# Designing a minibinder against RecN

The target is DNA repair protein RecN from Pasteurellaceae, possibly a single domain of it.

Target sequence: MLTQLTINNFAIVRHLILELNEGMSVITGETGAGKSIAIDALGLCLGYRSESGMIRNGSDKADISATFTMQPHSPAYLWLQEHELLDEDNPQECILRRMINIDGRSKAFVNNRSLPVSQLRELGQYLIHLNGQHAPQLLLKKRIST

Starting minibinder: QTALEKAFKEAKKELAKYNNSYIAKFKDDSFLAIIFNKKGELEGYKFEEDDDGKVKVTHYIFNPDTGKAEKVQ

This is the structural model for those sequences.
Amino acid sequence: MLTQLTINNFAIVRHLILELNEGMSVITGETGAGKSIAIDALGLCLGYRSESGMIRNGSDKADISATFTMQPHSPAYLWLQEHELLDEDNPQECILRRMINIDGRSKAFVNNRSLPVSQLRELGQYLIHLNGQHAPQLLLKKRIST
Amino acid sequence: QTALEKAFKEAKKELAKYNNSYIAKFKDDSFLAIIFNKKGELEGYKFEEDDDGKVKVTHYIFNPDTGKAEKVQ
């Protein structure tokens, strides 16, 4: 379950924290008006394509983090356990981090440990595992047509 | 309550039925629904109030080939 997204120096955003809990979210920091910046940032933490053009003007790097909670024995939990990446103090919490440098290189981290972006992407798929219908899309599509 | 407040309550109720959906509320009471869809794709719906007090909804789908969320329609 995604619980937090932290965005630093990304697109027009200097600093933004999204708290994503069941039925409640509290936003702090600057808000990027009219843009889907949170969705772009989340995609980056899931190990997708990055570019140095995504960095905020005047900054030399962007830094994005996404925090998930997991059930014990979930596929993501078992993956982290197998790779010795479980957090010692909070083993049911997983922090994905992506940094983009101005030179075009990016770095990926899980629980403060460096790893290849392809492994970040693999873990990300376990964290977003789907088990339901897509009824929310129908409701939200009706909102668009008005 | 405003149209945006009604939309937020409705979206929250609908999304609570699914474990792959999230809501982020901003200081201006606009909100973003974040959805991992059936194909494993990342979608977003931003709800904000227009000048007439009606709800404006912008739908995004994340494009993994470009690394950017793209407006739908």

All structures and binding effects described here are computed predictions, not measurements.

## The hydrophobic contacts and neighboring loops

Problem: The reference, meaning the best design so far, is initially the starting binder. What does Phe36→Val/Lys38→Gly do to it?

Solution: Predicted binding is far weaker. In the reference, binder Phe36 on strand 2 rests against target Leu42, Leu46 and Ile128, while loop residue Lys38 touches target His134. The variant cannot be placed confidently on the target. Both replacements remove side-chain bulk, so lost packing is plausible, but their effects cannot be separated.

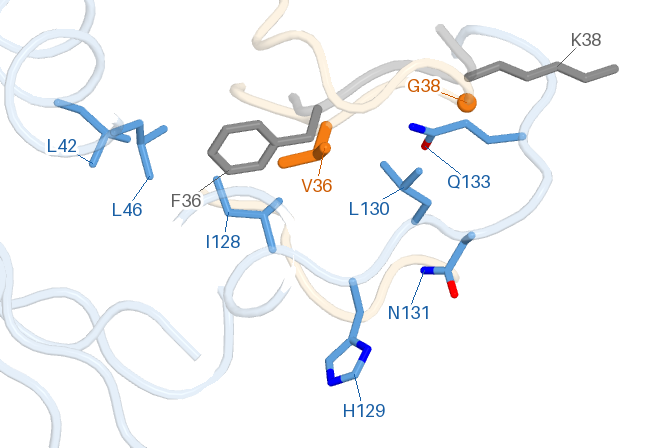
Phe36→Val/Lys38→Gly, with old side chains in gray, new in orange, and target residues including Leu42, Leu46 and Ile128 in blue. Throughout, dashed lines are the polar contacts of just the one model drawn; the description keeps to bonds found in a majority of the models.

Problem: How does Tyr22→Trp, on binder strand 1, fare?

Solution: This variant is expected to be a much weaker binder. Tyr22 lies against target Met1, Leu2 and Leu20 and hydrogen-bonds to the Leu2 backbone. No reliable binding arrangement emerges with tryptophan, whose larger ring system lacks the hydroxyl and may be unable to combine that packing and bond.

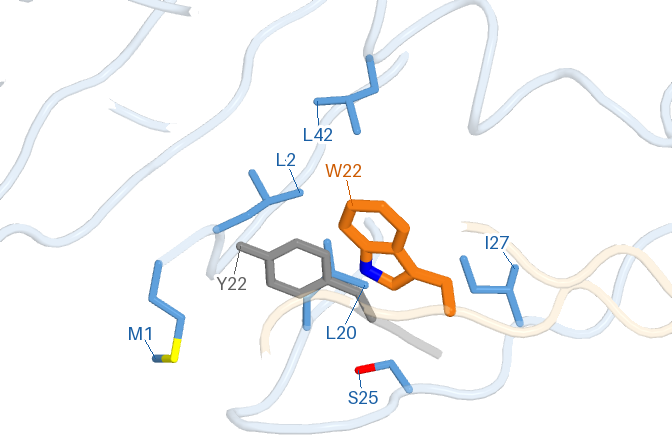
Tyr22→Trp beside target Met1, Leu2 and Leu20.

Problem: What follows from Tyr18→Phe/Phe62→Glu?

Solution: Predicted affinity is far lower. Binder loop residue Tyr18 contacts target Ala135 and Pro136, and Phe62 on strand 4 contacts target Ile39, Asp40, Gly43 and Tyr48. The new contacts are uncertain. Trading an aromatic ring for a negative charge near Asp40 could be costly, although losing the Tyr18 hydroxyl may also matter.

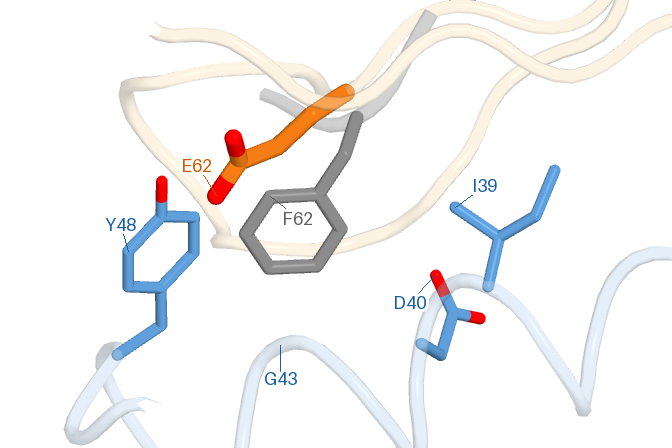
Phe62→Glu among target Ile39, Asp40, Gly43 and Tyr48.

Problem: What happens with Asn19→Pro, in the loop after the binder's helix?

Solution: Predicted affinity is essentially unchanged. A hydrogen bond to target Asn131 gives way to packing against target Gln133, perhaps an even trade. The reference keeps Asn19.

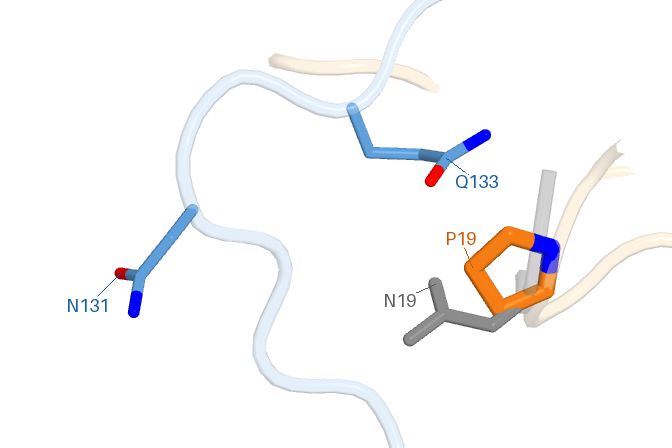
Asn19→Pro near target Asn131 and Gln133.

Problem: How does Asn19→Pro/Tyr45→His compare with the reference?

Solution: It is predicted to bind far more weakly. Binder Tyr45 on strand 3 normally leans on target Leu140, and Asn19 bonds to target Asn131; the variant has no dependable placement. Since proline alone is neutral, suspicion falls on histidine, a smaller, more polar partner for leucine.

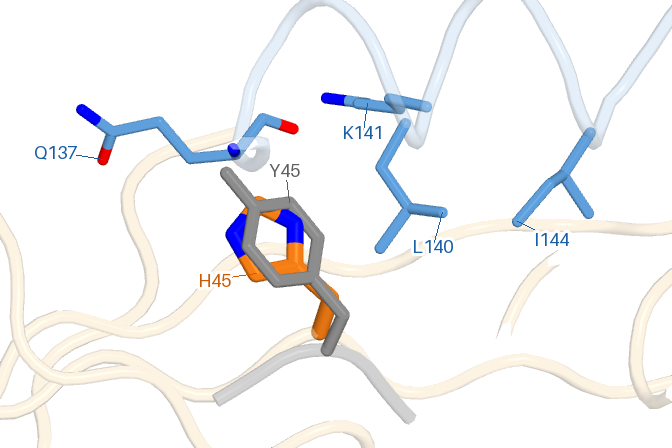
Tyr45→His near target Gln137, Leu140 and Lys141.

Problem: What is the effect of Phe36→Tyr?

Solution: Predicted binding is much weaker. The replacement adds only a hydroxyl to the binder ring facing target Leu42, Leu46 and Ile128, yet the complex becomes uncertain. These nonpolar side chains probably offer the hydroxyl neither room nor a hydrogen-bond partner.

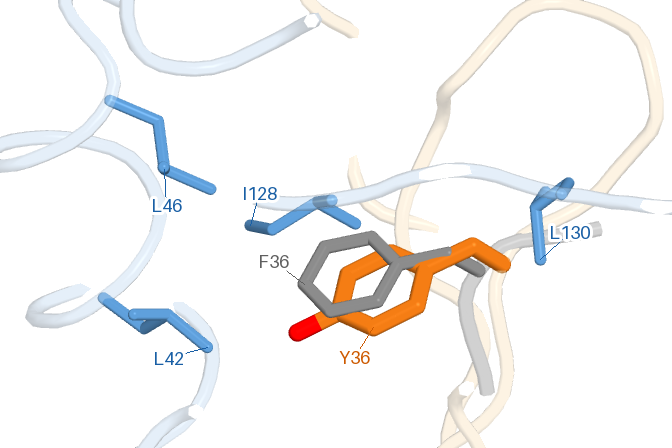
Phe36→Tyr with target Leu42, Leu46, Ile128 and Leu130.

## Strands 4 and 5 and the loop after the helix

Problem: Does Val57→Ile, on binder strand 4, alter predicted binding?

Solution: It stays about the same. Valine only grazes target Ile144, whereas the longer isoleucine settles against it. The added contact brings no evident benefit, and Val57 stays.

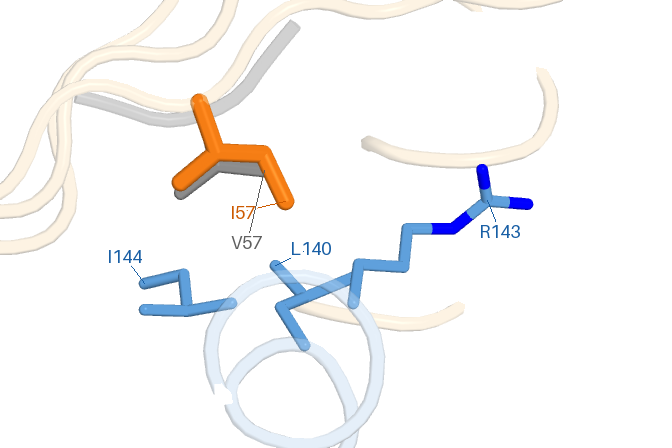
Val57→Ile near target Leu140, Arg143 and Ile144.

Problem: How does the binder respond to Asn19→Lys?

Solution: Predicted affinity is lower. The asparagine that bonds to target Asn131 is gone, and lysine's contacts cannot be assigned reliably. Proline gives up that bond without penalty, so lysine's charge or length is the likelier cause.

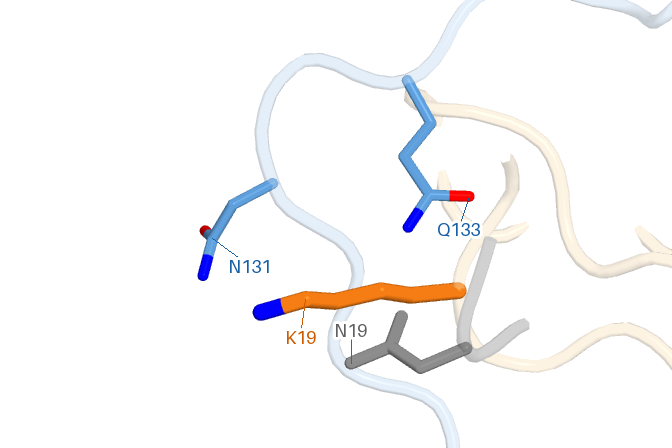
Asn19→Lys beside target Asn131 and Gln133.

Problem: What results from Val57→Trp/Ala69→Asn?

Solution: A far weaker binder is expected. In the reference, Val57 skims target Ile144, while Ala69 on strand 5 touches target Ile39 and hydrogen-bonds through its backbone to target Asp40. The variant yields no trustworthy complex. Either larger side chain might crowd the interface.

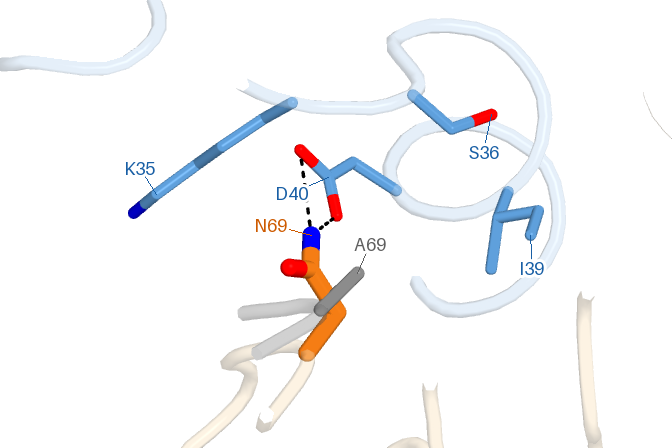
Ala69→Asn with target Lys35, Ser36, Ile39 and Asp40.

Problem: What does Ala69→Ser do?

Solution: The variant is predicted to bind more tightly and becomes the reference. Serine keeps alanine's contacts and adds hydrogen bonds to target Asp40 and the backbone of target Ser36. A small hydroxyl-bearing side chain seems to reach these polar groups without crowding them. Elsewhere, binder Leu15 moves from target Pro136 to Leu140, and binder Glu43 meets target Gln137.

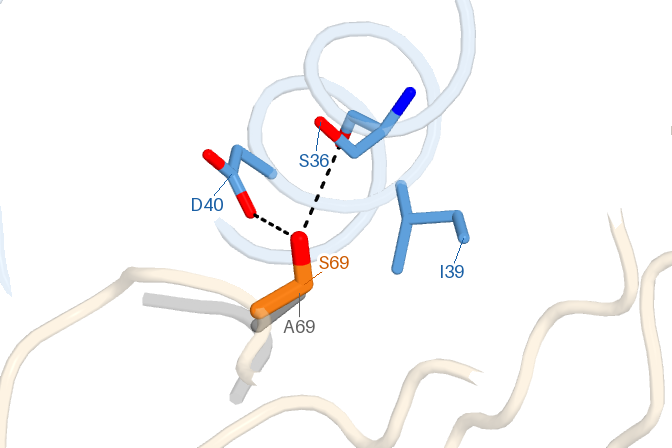
Ala69→Ser beside target Ser36, Ile39 and Asp40.

Problem: With Ser69 in place, how does Asn19→Pro/Lys71→Glu fare?

Solution: Predicted binding is far stronger, and both replacements join the reference. Binder Asn19, which by now touches target Gly132 and bonds to the Gln133 backbone, gives way to proline resting on Gln133. Binder position 71, on strand 5, has no lasting target contact before or after. Binder Lys12 gains a salt bridge to target Glu22 and a hydrogen bond to the target Asn21 backbone, and binder Asn20 regains a bond to the target His129 backbone.

Proline may stiffen the loop, and glutamate may act through overall charge. However, proline was neutral in the starting binder and Glu71 is never tested alone, so neither earns sole credit. Their own contacts do not explain the gain.

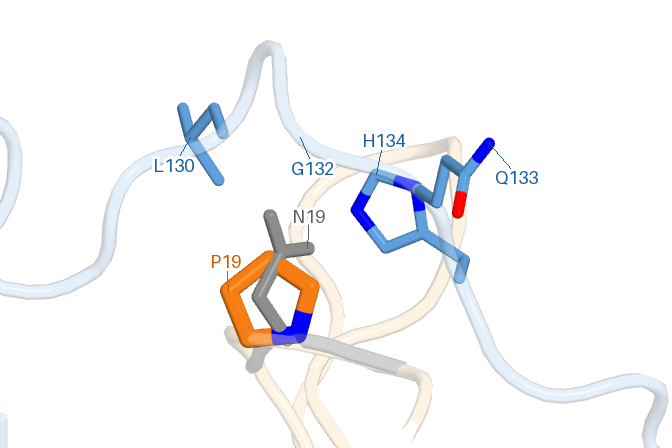
Asn19→Pro with target Leu130, Gly132, Gln133 and His134.

Problem: What is the effect of Ser69→Ile on this reference?

Solution: Predicted affinity is much lower. Binder Ser69 bonds to target Asp40 through both backbone and side chain, while the variant's placement is unresolved. Isoleucine cannot make the side-chain bond, and its branched bulk may fit poorly beside the acid.

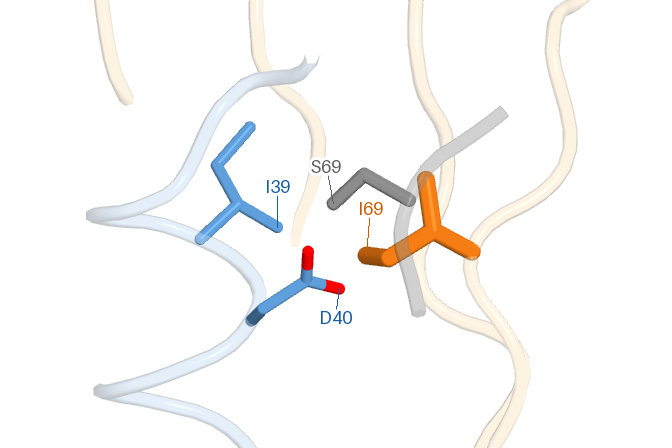
Ser69→Ile next to target Ile39 and Asp40.

## Strands 2 and 3

Problem: What follows from Gly44→Met, on binder strand 3?

Solution: The variant is predicted to bind much more weakly. Glycine scarcely reaches target Ile39, whereas methionine contacts both Ser36 and Ile39. Other packing appears too, but hydrogen bonds are lost from binder Lys12 and Ile23 to target Asn21, and from binder Asn20 to target His129. Filling this space may pry other parts of the interface apart.

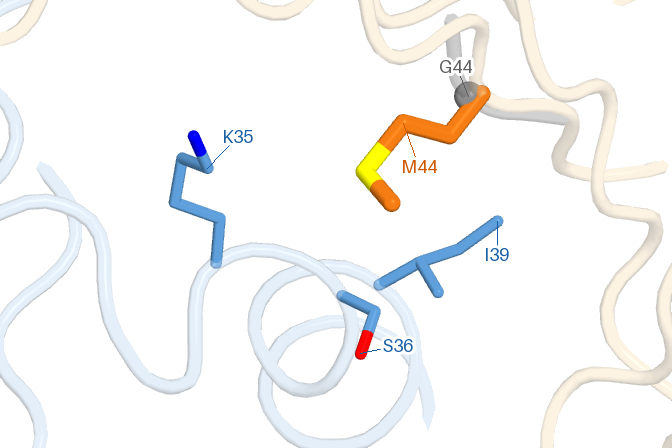
Gly44→Met near target Lys35, Ser36 and Ile39.

Problem: How does Leu42→Trp, on the same binder strand, compare?

Solution: Predicted binding is far weaker. The binder's leucine contacts target Ile39 and Leu42. Tryptophan keeps these, reaches target Gly43, Leu46, Tyr48 and Ile128, and bonds to the Ile39 backbone. However, the binder shifts: its Lys12 loses target Asn21 and Glu22, and its Leu15 leaves target Leu140. The large ring apparently gains local contacts at the expense of the overall fit.

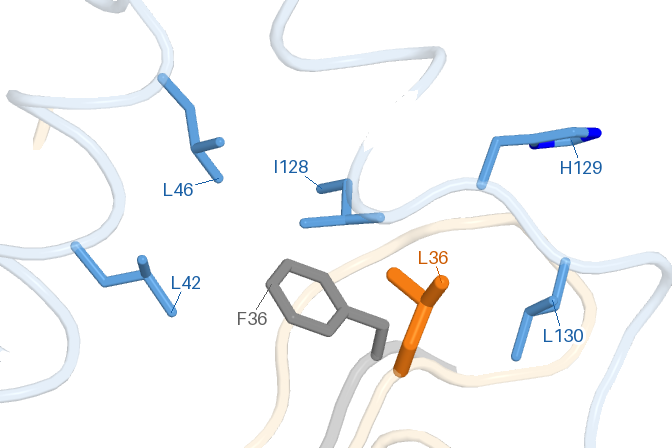
Binder Leu42→Trp among target Ile39, Leu42, Leu46, Tyr48 and Ile128.

Problem: What happens with Phe36→Leu?

Solution: This is expected to be a much weaker binder. In the reference, Phe36 contacts target Leu42, Leu46 and Ile128, and its backbone bonds to target His134. No convincing complex is modelled with leucine, suggesting that the site needs the ring's size and shape as well as its hydrophobicity.

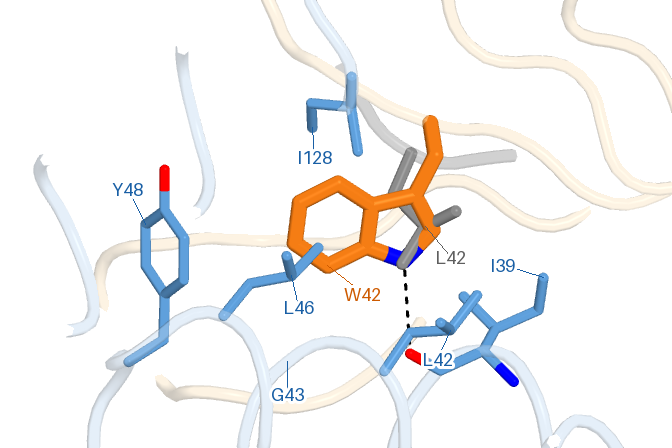
Phe36→Leu facing target Leu42, Leu46 and Ile128.

Problem: What does the combination Phe36→Leu/Phe47→Trp do?

Solution: Predicted affinity is far lower. Of phenylalanine's partners, binder Leu36 retains only target Ile128. On strand 3, Trp47 merely brushes target Ile144, where Phe47 sits firmly. The binder shifts and picks up some packing elsewhere, but its Lys12 loses target Asn21 and Glu22. Leu36 is damaging alone, so the effect of Trp47 is unclear.

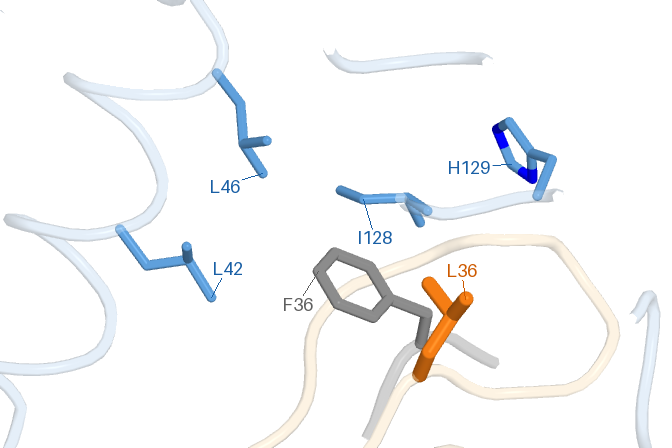
Phe36→Leu with target Leu42, Leu46, Ile128 and His129.

## The whole interface

The best design carries Asn19→Pro/Ala69→Ser/Lys71→Glu. Its interface is modelled with confidence, and it is predicted to bind far more tightly than the starting binder.

Final sequence: QTALEKAFKEAKKELAKYPNSYIAKFKDDSFLAIIFNKKGELEGYKFEEDDDGKVKVTHYIFNPDTGKSEEVQ

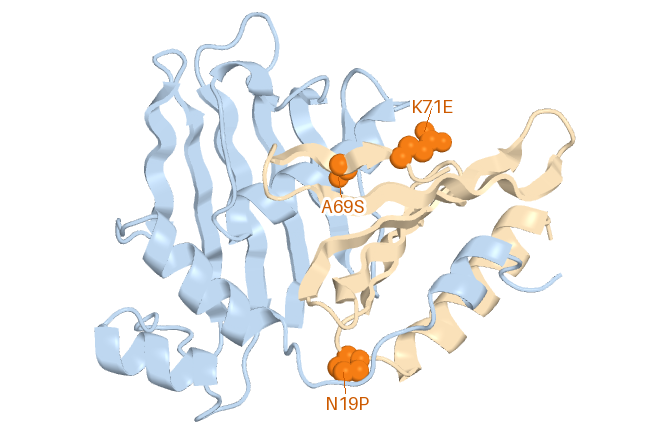
The final complex, with the target pale blue, the binder pale orange, and side chains that differ from the start as orange spheres.

The predictions favor a binder with closely fitted aromatic residues: Phe36 against target Leu42, Leu46 and Ile128, and Tyr22 against target Met1, Leu2 and Leu20. Paired replacements also support keeping Tyr45 on target Leu140 and, less certainly, Phe62 near target Tyr48.

Around these contacts, they favor a small hydrogen-bonding serine at binder position 69, facing target Asp40, and Pro19 together with Glu71, a pairing accompanied by links from binder Lys12 to target Asn21 and Glu22.

They disfavor a smaller or more polar residue at binder position 36, lysine at 19, and added bulk at 22, 42 or 44, as well as isoleucine at 69. Extra local packing is a poor trade in these models when polar contacts elsewhere are lost.